# Mutating a two-helix minibinder against LptA

The target is the lipopolysaccharide transport periplasmic protein LptA from Persephonella.

Target sequence: MVRLILIFFMLFSFAYPQEEKKEEPILIEADELVYNKNENTAVYKGNVTVKKGNLTINAEKMIIYLSEEGDISRIYAEGDVRFKKGNRSGSSKKAEYIKDKDIIVLIDKAKLIQEKNIIEGDEIIYHLDTEVAEVKGKDNKVRTVIFPDKIKEKEK

Starting binder sequence: SEEEERRLAIIAAIGAAVFLLAMAAMFFAGDDGEGAEEAREELRRAQEEVREEFRELKKEEEEEEEQ

All structures and outcomes here are computed predictions, and none has been confirmed by experiment.

## Helix 1 and the loop that follows it

Round 1 tests F19S/R51L. Binder Phe19, in helix 1, sits among target residues including Ile57, Met62, Ile75 and Tyr97. Binder Arg51, in helix 2, forms a salt bridge with target Asp71, close to target Lys99. With both mutations in place, the binder is predicted to bind far more loosely, and the starting design remains the incumbent. No reliable bound structure emerges. A small polar serine probably leaves the hydrophobic pocket unfilled, though losing the salt bridge may contribute.

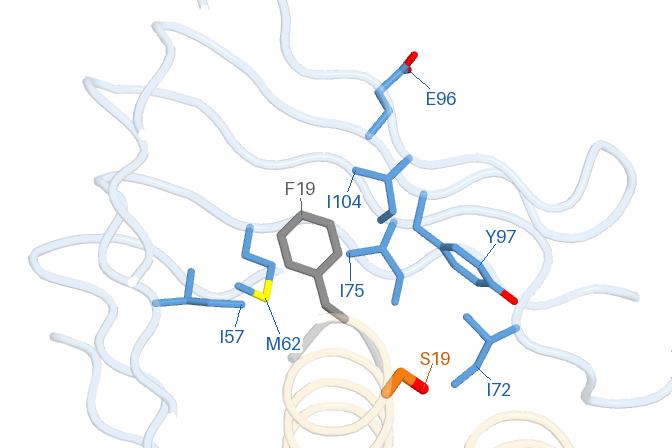
F19S overlaid on the earlier design's pose near target Ile57, Met62, Ile75 and Tyr97, with the old side chain gray, the new one orange and target residues blue. The close-ups each come from a single predicted structure, whose polar contacts are dashed; only those that persist from model to model count as bonds in the text.

Round 2 tests G33Y, at a binder loop glycine with no lasting target contact. Note: G33Y is expected to leave the strength of the complex about unchanged, and it is not kept. The tyrosine also finds no steady partner, which may explain the result. Elsewhere, binder Phe27 gains contact with target Lys84.

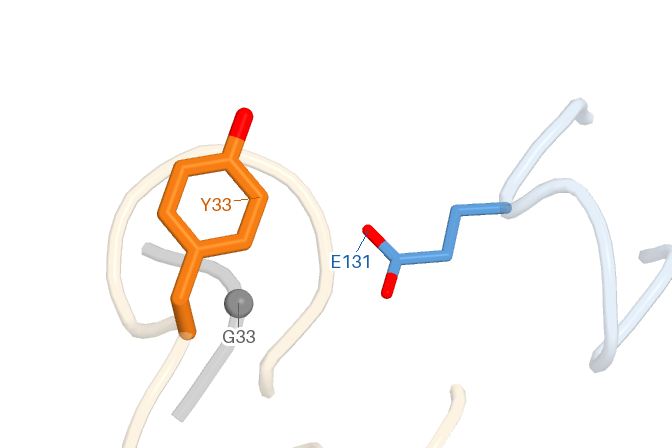
G33Y, shown with target Glu131.

Round 3 tests M23Y/M26Y in helix 1. Both binder methionines touch target Phe83 and Ile104, with Met23 also reaching target Ile57, and Met26 target Leu112 and Tyr126. The variant is annotated as lowering predicted affinity and is dropped. Its placement on the target is uncertain. Rigid rings with polar tips may fit this hydrophobic patch less well than methionines, but neither mutation is tested alone.

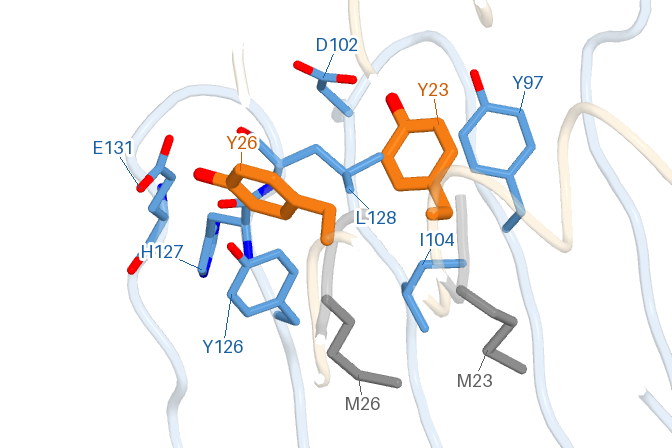
M23Y/M26Y overlaid on the earlier design's pose, with target Tyr97, Ile104, Tyr126 and Leu128.

Round 4 tests F19L/D31W. Binder Phe19 fills the pocket around target Ile57 and Met62, while Asp31 in the binder loop pairs with target Arg88. Versus the incumbent, this variant is predicted to be the weaker binder and is set aside. It yields no dependable pose. Leucine may be too small to replace the ring despite being hydrophobic, or the loss of the loop's salt bridge may be responsible.

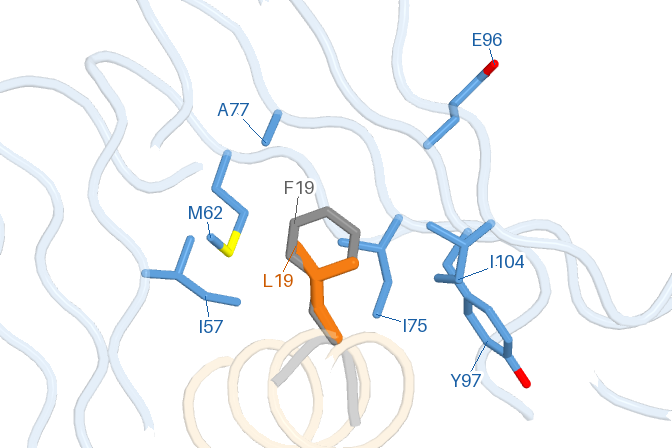
F19L among target Ile57, Met62, Ile75, Ala77 and Tyr97.

## The end of helix 1 and the face of helix 2

Round 5 tests F27M/R44Y. Binder Phe27 lies against target Phe83, Lys85, Arg88 and Ser89, with a backbone hydrogen bond to Arg88. Binder Arg44 has no steady partner. Once F27M/R44Y is introduced, the binder is predicted to bind more tightly, and it becomes the incumbent.

Binder Met27 keeps the hydrogen bond and all the packing except that with target Lys85, while binder Tyr44 grazes target Asp102. Binder Leu43 now meets target Tyr97, and binder Glu61 loses its salt bridge to target Lys37. The gain could reflect a more adaptable side chain at 27 or better seating of helix 2.

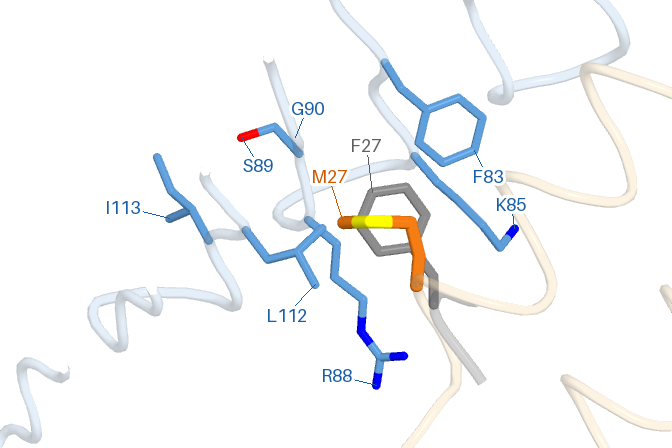
F27M beside target Phe83, Lys85, Arg88 and Ser89.

Round 6 tests A36K/R51K in helix 2. Binder Ala36 only brushes target Tyr126, and binder Arg51 pairs with target Asp71. Note: A36K/R51K is expected to weaken the complex, so the incumbent stands. Binder Lys36 gains a salt bridge to target Glu131 and Lys51 keeps the one to Asp71, while binder Phe19 loses contact with target Ile104. These contacts do not clearly explain the decline, but they show that an added salt bridge guarantees nothing.

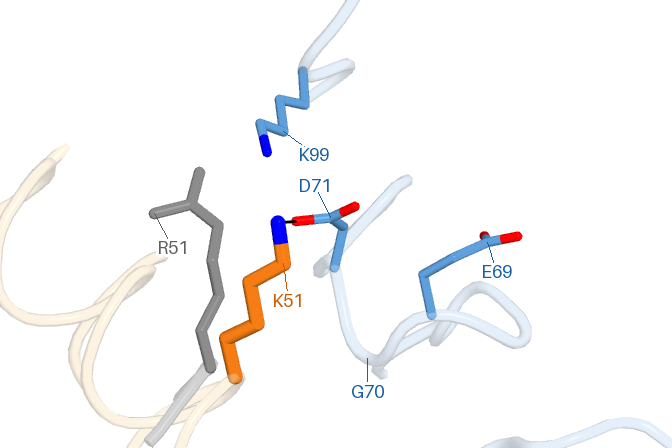
R51K near target Glu69, Asp71 and Lys99.

Round 7 tests A22Y/G33K. Binder Ala22, in helix 1, rests on target Ile104, and the loop's Gly33 has no steady contact. The variant is annotated as sharply lowering predicted affinity and is discarded. Binder Tyr22 reaches target Tyr97, Ile104 and Leu128, while Lys33 stays free. Binder Phe54 gains target Leu66, but binder Leu43 loses target Tyr97. Since position 33 tolerated tyrosine, the likelier cause is the ring at 22 disturbing how the helices sit, although the lysine is not ruled out.

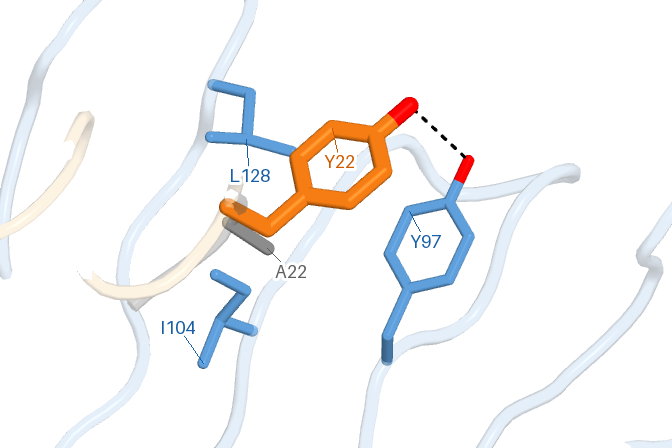
A22Y with target Tyr97, Ile104 and Leu128.

Round 8 tests I11M/A17D/M26R along helix 1. Binder Ile11 touches target Leu66, binder Ala17 touches target Ile26, and binder Met26 lies against target Ile104, Leu106, Leu112 and Tyr126. Versus the incumbent, the variant is predicted to be a much weaker binder and is not retained. It cannot be placed reliably on the target. Putting charges against hydrophobic side chains probably costs hydration with little return, though the mutations' shares cannot be separated.

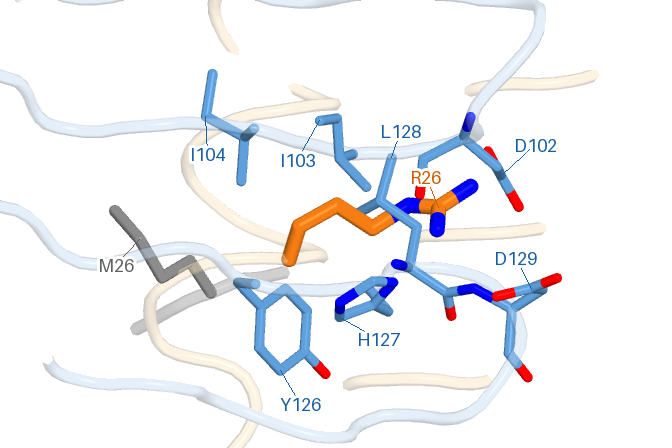
M26R overlaid on the earlier design's pose, with target Asp102, Ile104, Tyr126 and Leu128.

Round 9 tests E37R, at a helix 2 glutamate with no steady target contact. With E37R in place, the binder is predicted to hold the target more tightly, and the mutation is carried forward. Binder Arg37 makes only glancing contact with target Glu131. The benefit is plausibly electrostatic, since a positive charge replaces a negative one near an acidic target residue.

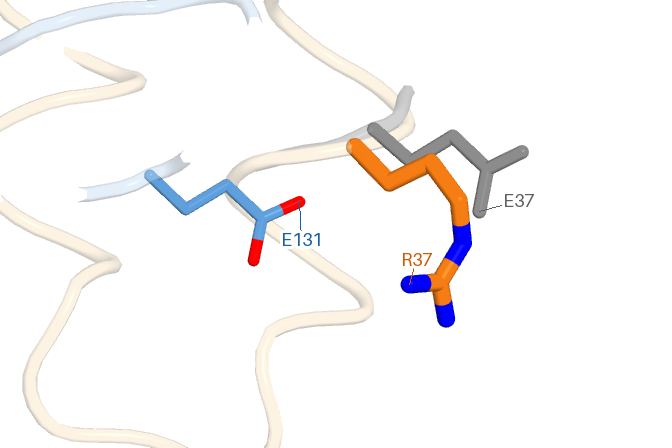
E37R, shown with target Glu131.

## Small side chains along helix 1

Round 10 tests G15A. Binder Gly15 lightly touches target Ile64, Ile72 and Ile75. Note: G15A is expected to weaken the complex, so glycine stays. The new methyl group presses against target Ile64 and Ile72, and binder Leu20 gains contact with target Thr56. Alanine usually favors a helix more than glycine does, but here even a methyl may keep the helix from settling closely against the target.

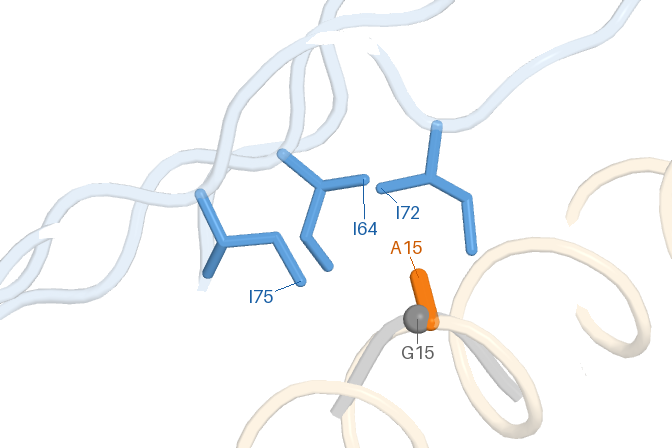
G15A facing target Ile64, Ile72 and Ile75.

Round 11 tests A12D/A22Y. Binder Ala12 sits against target Tyr44, and binder Ala22 against target Ile104. The variant is annotated as greatly lowering predicted affinity, leaving the incumbent in place. There is no trustworthy pose to inspect. Tyrosine at 22 again accompanies a large loss, which suggests limited room there, and an aspartate against an aromatic ring may add its own penalty.

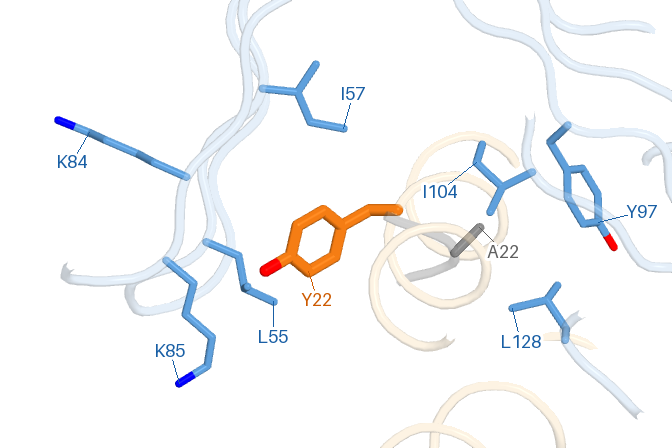
A22Y overlaid on the earlier design's pose, with target residues including Tyr97, Ile104 and Leu128.

## The hydrophobic center and its flanks

Round 12 tests M26L/E41K/F54Y. Binder Met26 contacts target Phe83, Ile104, Leu106, Leu112 and Tyr126. In helix 2, Glu41 has no steady partner, and Phe54 lies on the target loop from Glu68 to Gly70. Versus the incumbent, this variant is predicted to be the stronger binder and takes its place.

Binder Leu26 retains target Leu106, Leu112 and Tyr126, and binder Lys41 stays free. Binder Tyr54 hydrogen bonds to target Asn40 while resting on target Leu66 and Gly70. Binder Arg37 now forms a salt bridge with target Glu131. The new polar contacts and leucine's compact shape are all plausible contributors, but none is isolated.

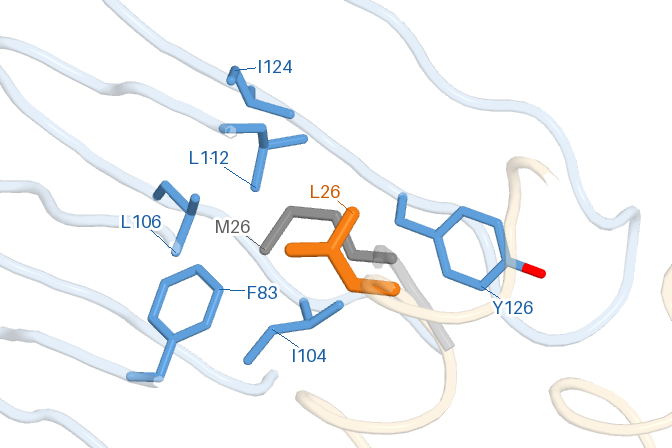
M26L among target Phe83, Ile104, Leu106, Leu112 and Tyr126.

Round 13 tests V18L. Binder Val18 nestles against target Ile72, Ile75 and Tyr97. Once leucine is substituted, the binder is predicted to bind more loosely, so valine is kept. Leu18 touches the same target residues, while binder Ala17 and Leu20 gain target Ile26 and Thr56, respectively. The contacts offer no clear explanation, though the shorter valine may fit the space better.

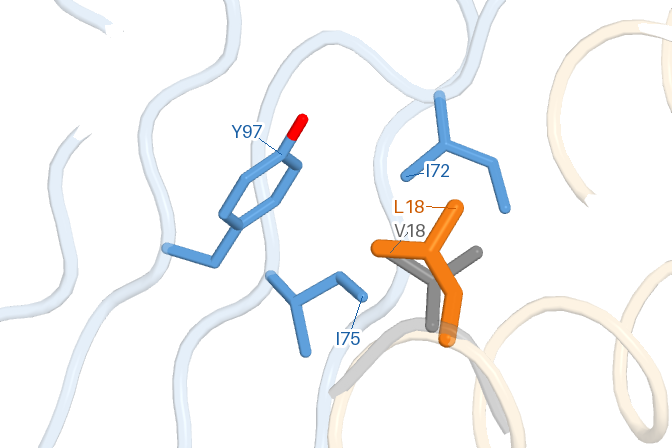
V18L with target Ile72, Ile75 and Tyr97.

Round 14 tests A9R/A25V in helix 1. Binder Ala9 skims target Leu33, and binder Ala25 rests on target Tyr126. Note: A9R/A25V is expected to weaken the complex and is dropped. Arg9 still only skims Leu33, while Val25 contacts target Leu128 instead of Tyr126.

Binder Ala17 and Ala22 gain target Ile26 and Tyr97, respectively. Helix 2, however, loses the Arg37 salt bridge, the packing of its Tyr44 against target Asp102, and the hydrogen bond from its Gln47 to target Tyr97. Extra bulk at 25 may shift the binder enough to loosen that helix.

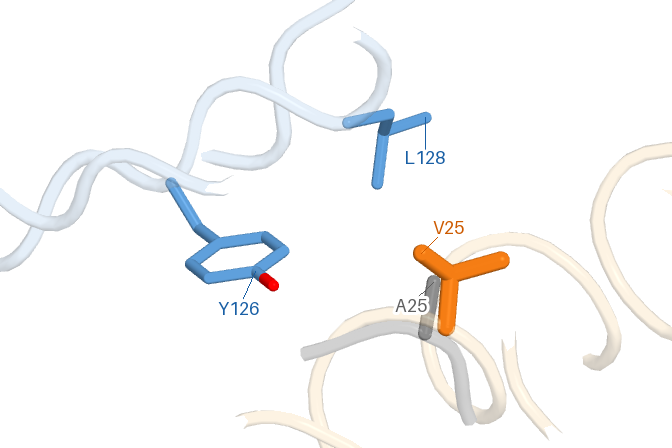
A25V near target Tyr126 and Leu128.

Round 15 tests M23I/K58Q. Binder Met23 contacts target Ile57, Phe83, Ile104 and Leu106, while Lys58 in helix 2 has no steady partner. The variant is annotated as enhancing predicted affinity and becomes the incumbent. Binder Ile23 keeps all those neighbors except Leu106, and binder Gln58 brushes target Glu68. Binder Phe19 loses target Tyr97, and binder Met27 loses target Ser89, so more packing is not the explanation. The less flexible isoleucine may cost less to immobilize, but Gln58 could also contribute.

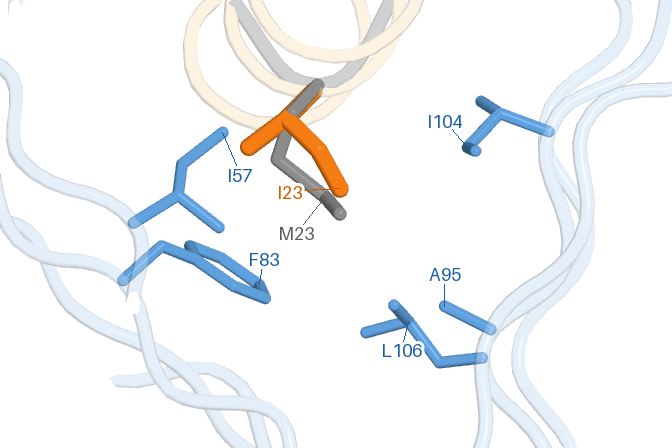
M23I among target Ile57, Phe83, Ile104 and Leu106.

## Along helix 2

Round 16 tests Y44R/Y54L. Binder Tyr44 packs against and hydrogen bonds to target Asp102. Binder Tyr54 hydrogen bonds to target Asn40 and lies on target Leu66 and Gly70. Versus the incumbent, the variant is predicted to be by far the weaker binder, so both tyrosines stay.

The restored Arg44 finds no steady partner, and Leu54 keeps only target Gly70. Binder Leu20 also loses target Lys51, and binder Arg40 loses its hydrogen bond to the backbone of target Asp129. One or both tyrosines probably anchor helix 2 by combining ring packing with a hydrogen bond.

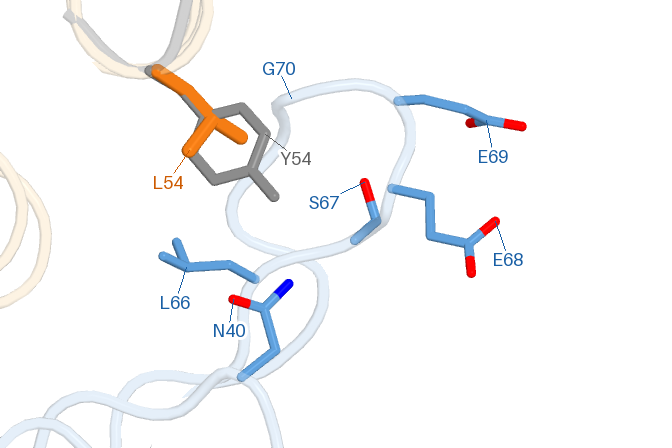
Y54L near target Asn40, Leu66 and Gly70.

Round 17 tests E61I, late in helix 2, where the incumbent's glutamate has no steady target contact. With E61I in place, the binder is predicted to bind about as before, and the incumbent is unchanged. The isoleucine makes no lasting contact either, consistent with a position outside the interface.

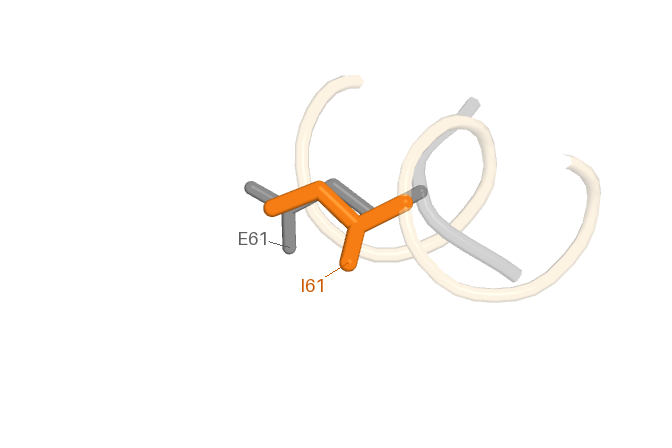
E61I, with no target residue close enough to be drawn.

## The whole interface

The best design comes from round 15 and carries M23I/M26L/F27M/E37R/E41K/R44Y/F54Y/K58Q. It is predicted to bind far better than the starting design, with a confidently modelled interface.

Final binder sequence: SEEEERRLAIIAAIGAAVFLLAIAALMFAGDDGEGAREARKELYRAQEEVREEYRELQKEEEEEEEQ

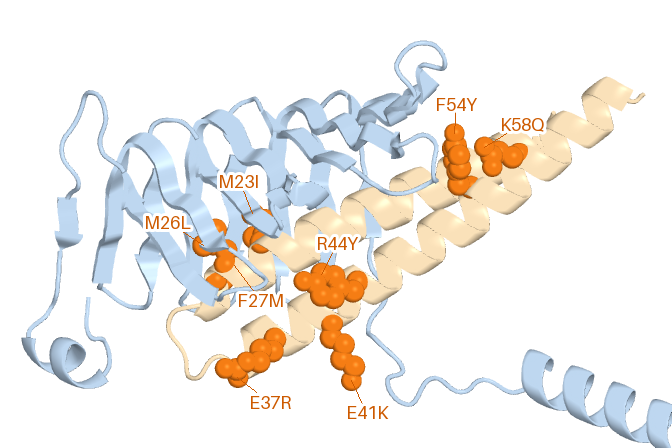
The final complex, with the target pale blue, the binder pale orange and side chains that differ from the start as orange spheres.

The predictions favor a hydrophobic helix fitted closely against the strands of LptA. At its center, binder Phe19 fills the pocket around target Ile57, Met62 and Ile75, flanked by binder Val18 and Leu20. Nonaromatic hydrophobic residues suit binder positions 23, 26 and 27, although each arrived alongside other mutations. Glycine is preferred over alanine at 15, and alanine appears the safer choice at 12, 17, 22 and 25.

Around that core, they favor polar side chains matched to the target: binder Arg37 near target Glu131, and binder tyrosines at 44 and 54 reaching target Asp102 and Asn40. The salt bridges from binder Asp31 to target Arg88 and from binder Arg51 to target Asp71 persist in the best design.

The predictions disfavor variants that shrink Phe19, put charges on the hydrophobic face of helix 1, or enlarge its closely fitted residues, even when the larger side chain brings new contacts.